# Minibinder replacements against a conjugal transfer protein

The target is a conjugal transfer protein from Pseudomonadota.

Target sequence: MKKYLLAGLISSAWSTDIDILNYVQRCSPTVAPSTMIAIIKTESNYNPLAININNKGQRLLYQAKSTEQAVAWVNYLENHNYNFDVGLGQVNIKNIKKYGYHARDMLEPCLNLKIAGHILTKNYAAAKNVSSSSGDALLKAISAYNTGNYRSGFNNGYVKKVVYNAKNSAIKQIAQK

Starting binder: MKEGLKRLSKEDREILEKTIKESPLIAVVVLMKYKEKYKGDKELVKALEEQEKEETEKDFGGN

Co-folded model of the target and the binder:
């Protein structure tokens, strides 16, 4: 049976004002800030309460409008064994459990970024063993962050989108200073 | 700038220097493109590979 959760416009309900550079620098220190910012722009558009269901034919109709609602949704999804991604870096429930956390913990920006940075760093270390160059390994690590493998993130446009967002974020930061 | 990178055209060298200042990820992408563009120049390709490793290490170097 296909289930729909009610959706609404997150921007119309409340706005999240996050000092993303500060969080990235403190909480994901093993990844260059420009790279991590590009990933979280791509994954959640900087929304720390973002939740996406990966089960076929199921999706949230709207994003959570409050921390309380986000907690309720991720607790429900976890307790019913849904496959889903949580928070700024869209950390998957499989990784959340692997590192000993509950889905609600990933709604906290710093912990989410710590785990996201660890995953990306680990992906890079593994990719070096099968890459033609260090740059190839970096791009494979980004592919694996999205898809769990070194190829699919190129084929689905994810790597290209992260690179695009990195360029745009660097340009905006320079122009505003 | 690495001595071997002076073998890039002036335009390509200026682009590379700018991207290195902006983002290690973008610099890596540019360097990989230049390795293909200049693949017949083995000395330049070696310098590009060395710079690519340096930029990737900046990406994963930490604070």
């Amino acid at each position: 049976m296909k289930k729909y959760l009610l959706a609404g416009l997150i921007s119309s309900a409340w706005s999240t004002d996050i000092d993303i550079l500060n969080y990235v620098q403190r909480c994901s220190p093993t990844v260059a800030p420009s790279t991590m910012i590009a990933i979280i722009k791509t994954e959640s558009n900087y929304n720390p309460l973002a939740i996406n269901i990966n089960n076929k034919g199921q999706r949230l109709l709207y994003q959570a409008k409050s921390t309380e609602q986000a907690v309720a949704w991720v607790n429900y999804l976890e307790n019913h064994n849904y496959n889903f991604d949580v928070g700024l870096g869209q950390v998957n429930i499989k990784n959340i459990k692997k590192y000993g956390y509950h889905a609600r913990d990933m709604l906290e920006p710093c912990l989410n970024l710590k785990i996201a940075g660890h995953i990306l760093t680990k992906n890079y270390a593994a990719a070096k063993n099968v890459s033609s160059s260090s740059g190839d390994a970096l791009l494979k690590a980004i592919s694996a962050y999205n898809t769990g493998n070194y190829r699919s993130g190129f084929n689905n446009g994810y790597v290209k989108k992260v690179v695009y967002n990195a360029k745009n974020s660097a340009i905006k930061q320079i122009a505003q200073k | 700038m690495k001595e071997g990178l002076k073998r890039l055209s002036k335009e390509d060298r200026e682009i590379l220097e700018k991207t290195i200042k902006e983002s290690p990820l973008i610099a890596v992408v540019v360097l990989m493109k230049y390795k293909e563009k200049y693949k017949g120049d083995k000395e330049l390709v070696k310098a590009l590979e060395e710079q690519e490793k340096e930029e990737t290490e900046k990406d994963f170097g930490g604070n």

All structures and binding effects here are computed predictions, and experiments might show something different.

## Candidate 1: Leu25→Ile/Phe60→Lys

As long as this pair is included, the binder is predicted to fall far behind the starting design, which remains the incumbent. Binder Leu25, in helix 3, rests against target Leu138, Ile142 and Val163. Binder Phe60, in helix 4, meets target Val31, Leu120, Thr121, Tyr124 and Leu138. The candidate cannot be placed reliably. Burying a lysine charge and branching residue 25 near the backbone are both plausible costs.

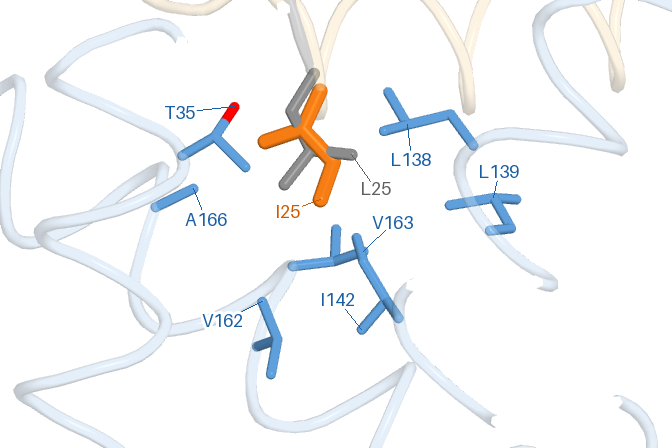
Leu25→Ile, with the old side chain gray, the new one orange, and target residues including Leu138, Ile142 and Val163 blue. Each close-up shows one of several predicted models, with close polar atoms joined by dashes; only those that persist from model to model count as bonds in the text.

## Candidate 2: Ile26→Trp/Glu52→Thr/Asn63→Phe

Predicted affinity: a decline from the incumbent, which stays. Binder Glu52, in helix 4, hydrogen-bonds to target Ser133 and the Gly135 backbone, and the shorter threonine makes neither bond. In helix 3, Trp26 keeps isoleucine's contacts with target Val163 and Lys167 but loses Ala166. The terminal Phe63 gains target Thr121, apparently too little to compensate.

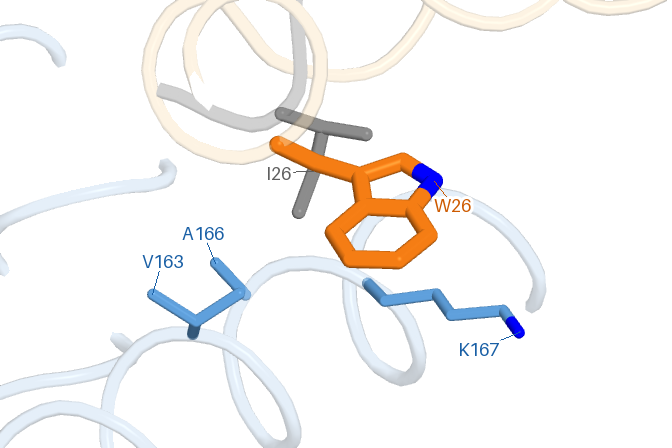
Ile26→Trp beside target Val163, Ala166 and Lys167.

## Candidate 3: Met32→Asp/Asn63→Arg

According to the structural model, these replacements greatly decrease binding, and both are dropped. Binder Met32, in helix 3, lies against target Gly135, Asp136 and Leu139, while Asn63 has no lasting partner. No dependable complex emerges, perhaps because a carboxylate suits neither the target's acidic Asp136 nor its nonpolar Leu139. The arginine's share is unknown.

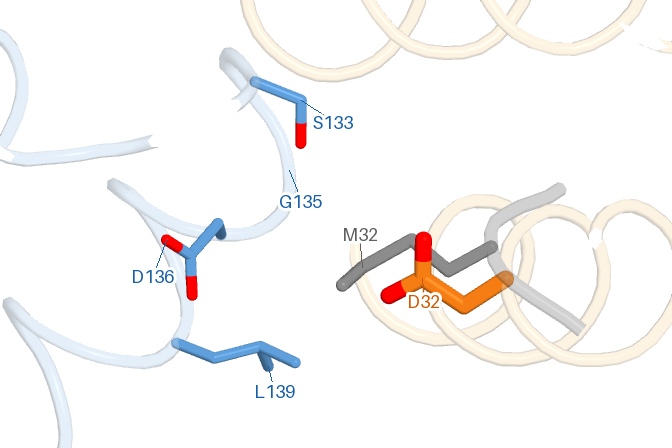
Met32→Asp with target Gly135, Asp136 and Leu139.

## Candidate 4: Leu25→Arg/Ile26→Ala

This pair appears highly detrimental to predicted binding and is discarded. The binder's placement becomes uncertain. Arginine would bring charge to the nonpolar patch around target Leu138 and Ile142, while alanine would remove most of the side chain covering target Val163, Ala166 and Lys167.

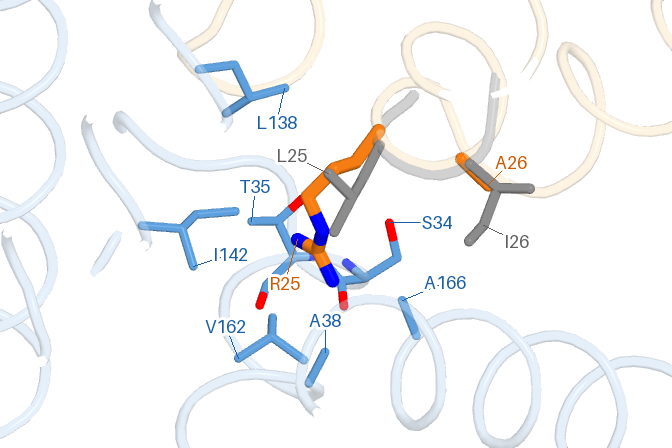
Leu25→Arg/Ile26→Ala laid onto the earlier design's pose, near target Leu138, Ile142 and Ala166.

## Candidate 5: Glu52→Asp

With Glu52→Asp included, the binder is expected to underperform the incumbent, so glutamate stays. Aspartate keeps the hydrogen bond to the target's Gly135 backbone but loses the one to Ser133. Binder Met32 also loses target Gly135, and binder Thr56 loses its bond to target Ser134. Charge is unchanged, so shorter reach is the likely problem.

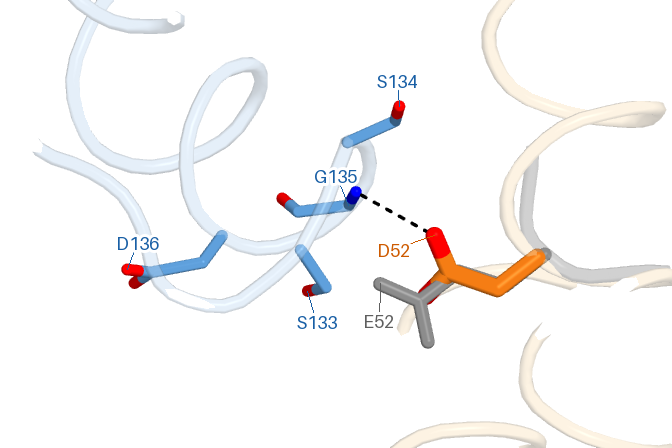
Glu52→Asp beside target Ser133, Ser134 and Gly135.

## Candidate 6: Thr19→Val/Val28→Thr

Predicted affinity: an improvement over the incumbent, and both replacements carry forward. Binder residue 19, in helix 2, has no consistent target contact in either form. In helix 3, the similarly shaped Thr28 inherits valine's contacts with target Gly135 and Leu138. Binder Thr56 gains a hydrogen bond to target Tyr124 and contact with target Leu138, which binder Asp59 gives up. Helix 4 may sit better, but neither replacement can be credited alone.

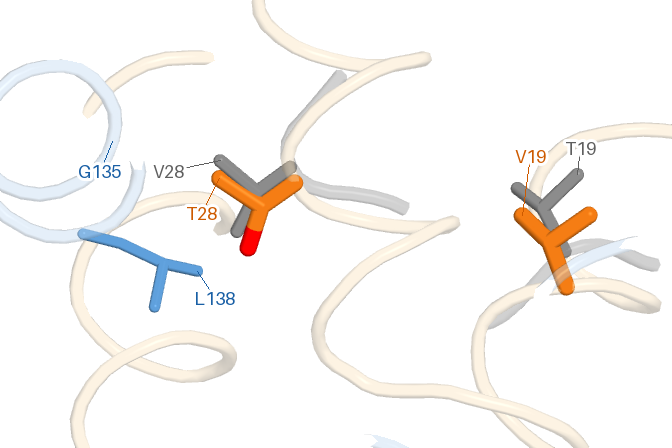
Val28→Thr and Thr19→Val, with target Gly135 and Leu138.

## Candidate 7: Ser23→Asp/Ile26→Ala/Lys53→Ile

In the structural model, this trio sharply decreases binding, and the incumbent stands. Binder loop residue 23 goes from grazing target Ser34 to hydrogen-bonding with it, and adds contact with target Ala166 and a salt bridge to Lys172. However, Ala26 only brushes target Val163, binder Pro24 loses target Ala32, and binder Thr56 loses its bond to target Tyr124. Binder residue 53 stays marginal. The losses may outweigh the gains, though they hardly explain so large a drop.

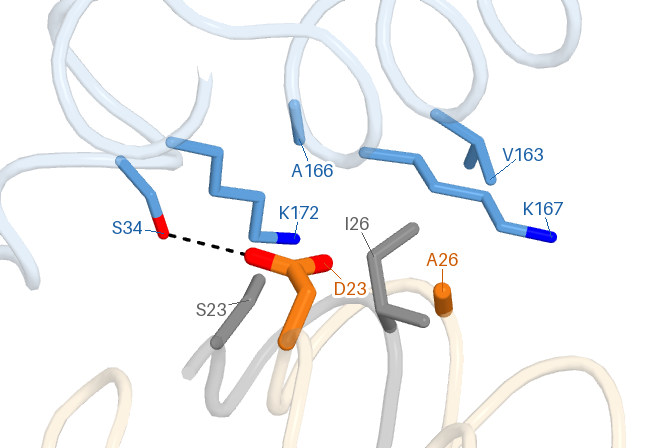
Ser23→Asp and Ile26→Ala with target Ser34, Val163, Ala166 and Lys172.

## Candidate 8: Leu25→Ile/Glu52→Thr

These replacements appear severely detrimental to computed binding, and neither is kept. No trustworthy arrangement is found. Isoleucine may fit target Leu138 and Ile142 less well than leucine, and threonine probably cannot reach glutamate's hydrogen-bond partners. Each has appeared in an earlier unfavorable combination, but never alone.

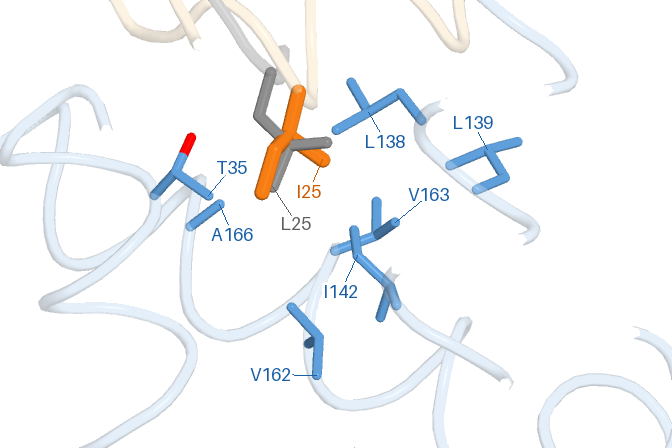
Leu25→Ile among target Leu138, Ile142 and Val163.

## Candidate 9: Asp59→Val

As long as Asp59→Val is included, the binder is predicted to outbind the incumbent, and it takes over. This helix 4 position keeps its backbone hydrogen bond with target Ala32. Valine gives up aspartate's hydrogen bond to target Thr35, still rests against that residue, and adds target Leu138. Nonpolar packing seems worth more here than the polar bond, even though binder Pro24 loosens from target Ala32.

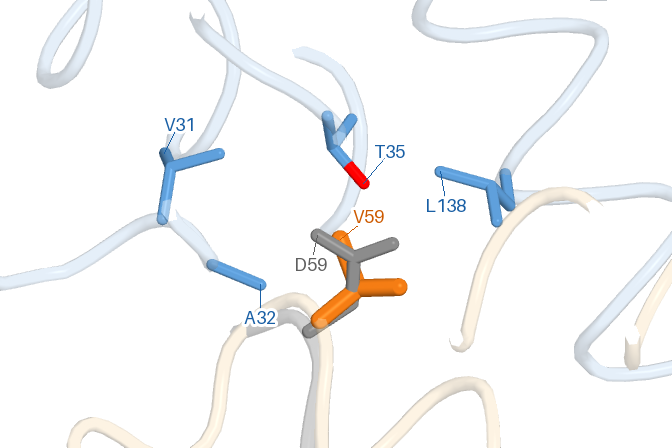
Asp59→Val with target Ala32, Thr35 and Leu138.

## Candidate 10: Pro24→His/Leu25→Val/Glu52→Ser

Predicted affinity: a steep decline from the incumbent, which is retained. Binder residue 24 stays peripheral. Val25 meets target Thr35 instead of Leu138 and Ile142, and Ser52 makes neither of glutamate's hydrogen bonds. Binder Ile26 also loses target Val163. Shortening anchors on two helices at once plausibly loosens the interface.

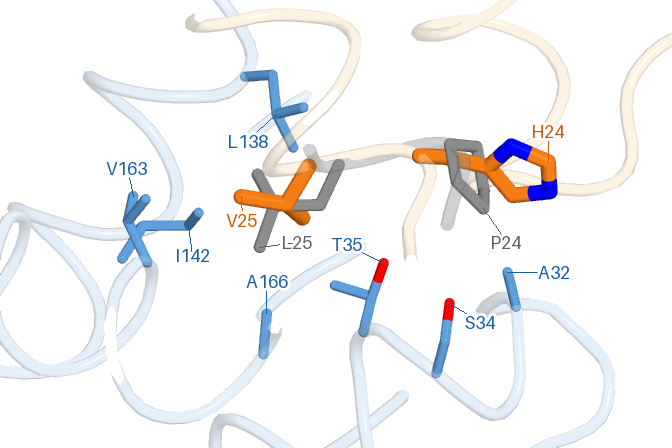
Leu25→Val and Pro24→His near target Ala32, Thr35, Leu138 and Ile142.

## Candidate 11: Phe60→Met

According to the structural model, Phe60→Met leaves binding about the same, so the incumbent stays. Methionine retains target Leu120, Thr121, Tyr124 and Leu138 but misses Val31, and binder Thr28 loses target Leu138. A flexible hydrophobic chain seems able to stand in for the aromatic ring.

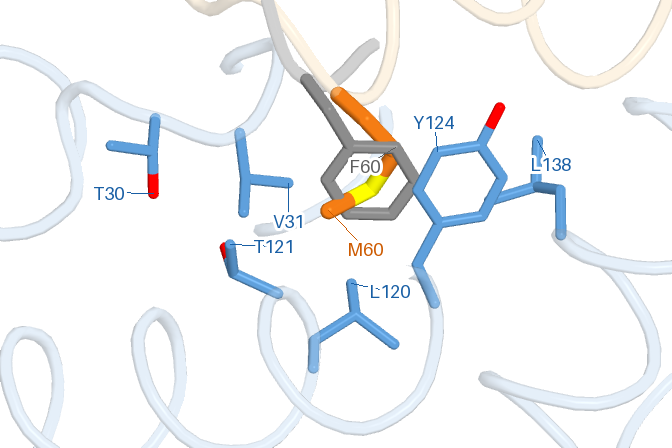
Phe60→Met among target Val31, Leu120, Thr121 and Tyr124.

## Candidate 12: Glu57→Ser/Phe60→Met/Asn63→Gln

This combination appears beneficial to predicted binding and becomes the incumbent. Met60 sits as in the previous candidate, binder residue 57 in helix 4 still lacks a stable partner, and Gln63 skims target Ala32 and Pro33. Binder Gly61 and Gly62 gain backbone hydrogen bonds with target Thr30, and binder Leu25 regains target Val163. Since Met60 alone is neutral, one or both companions presumably help settle the binder's tail, perhaps in concert with it.

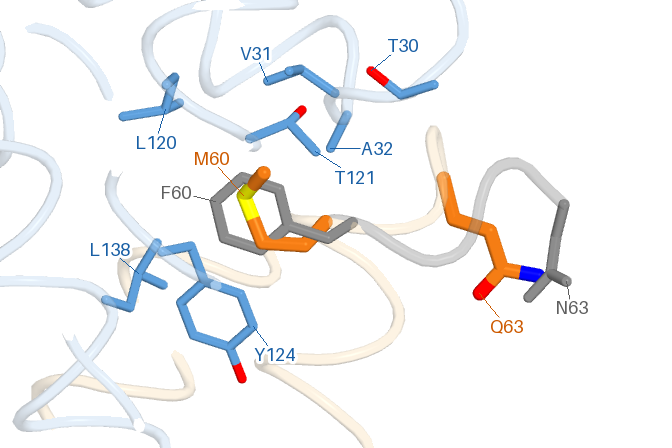
Phe60→Met and Asn63→Gln with target Thr30, Ala32 and Tyr124.

## Candidate 13: Glu52→Gln

With Glu52→Gln included, the binder is expected to track the incumbent closely, and glutamate is retained. Glutamine trades the bonds to target Ser133 and Gly135 for one to Ser134. Binder Thr56 loses its own bond to that serine but gains contact with target Tyr124. Set beside the aspartate result, this suggests that length and polarity matter more than charge.

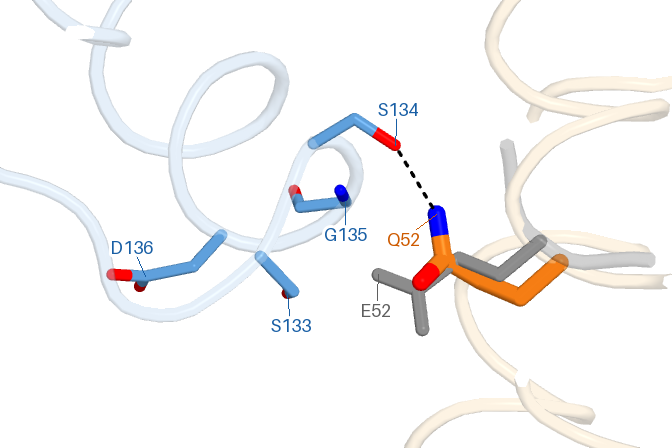
Glu52→Gln beside target Ser133, Ser134 and Gly135.

## Candidate 14: Thr56→Gly/Lys58→Phe/Gln63→Met

Predicted affinity: a large decline from the incumbent, so nothing carries forward. The complex has no reliable geometry. Glycine would remove binder Thr56's hydrogen bond to target Ser134 and its contact with Leu138, and could destabilize helix 4. Binder Lys58 and Gln63 only graze the target beforehand, but their replacements may also contribute.

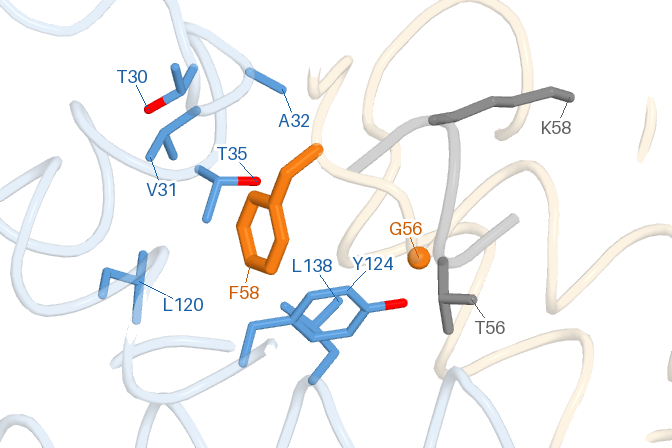
Thr56→Gly and Lys58→Phe with target Ala32, Tyr124 and Leu138.

## Candidate 15: Glu22→Asn/Glu52→Leu/Gln63→Met

The structural model has this set decreasing binding, and it is dropped. In helix 2, Asn22 loses glutamate's contact with target Ile174. Leu52 still touches target Gly135, but its side chain cannot hydrogen-bond. Met63 gains target Thr121, Tyr124 and Ala125 and bonds through its backbone to Lys128, while binder Gly62 lets go of target Thr30. The new contacts apparently do not repay the losses.

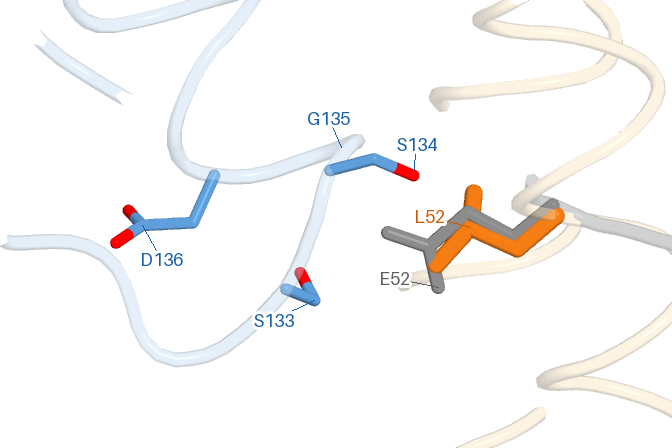
Glu52→Leu with target Ser133, Gly135 and Asp136.

## Candidate 16: Glu22→Asp/Ile26→Met

This pair appears inconsequential for predicted binding, and the incumbent holds. Asp22 leaves target Ile174 and only skims Ala170. Met26 keeps just a light touch on target Val163, while binder Leu25 gains target Ala166. Close packing at binder positions 22 and 26 therefore seems dispensable, or readily compensated.

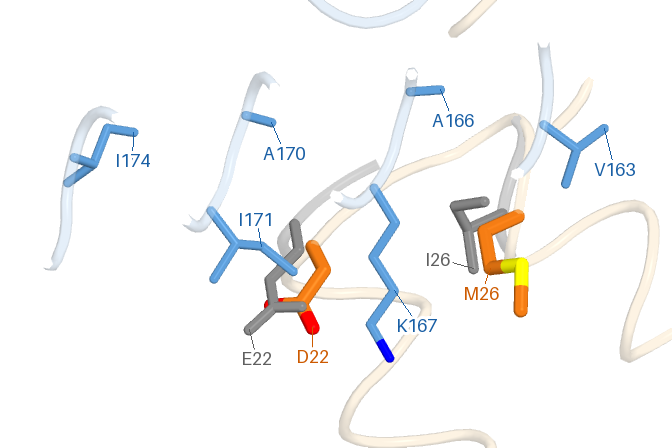
Glu22→Asp/Ile26→Met near target Val163, Ala170 and Ile174.

## The final design

Candidate 12 is the best overall and is predicted to bind far better than the start, with a confidently modelled interface. It carries Thr19→Val/Val28→Thr/Glu57→Ser/Asp59→Val/Phe60→Met/Asn63→Gln.

Final binder: MKEGLKRLSKEDREILEKVIKESPLIATVVLMKYKEKYKGDKELVKALEEQEKEETSKVMGGQ

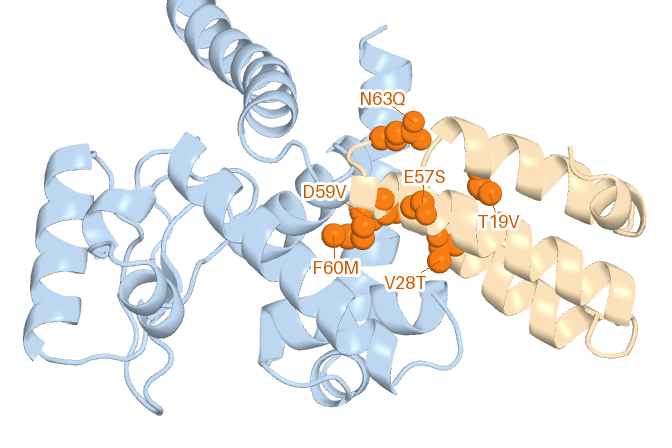
The final complex, with the target pale blue, the binder pale orange, and side chains that differ from the start as orange spheres.

## What this target wants

The predictions favor nonpolar coverage around target Leu138 by binder helices 3 and 4. On the binder, that means leucine at 25, valine at 29, methionine at 32, valine rather than aspartate at 59, and phenylalanine or methionine at 60. Position 26 takes isoleucine and seems to tolerate methionine.

They also favor a long polar side chain at binder 52, either glutamate or glutamine, and threonine at 56, both facing target Ser133 to Gly135. Binder residues 59, 61 and 62 add backbone hydrogen bonds with target Ala32 and Thr30.

The clearest thing to avoid is shortening binder 52 to aspartate. Combined replacements give less certain warnings against charge at binder 25, 32 or 60, β-branching at 25, alanine at 26, small or nonpolar residues at 52, and glycine at 56. Extra contacts at the rim do not rescue predicted binding in the candidates that give up central ones.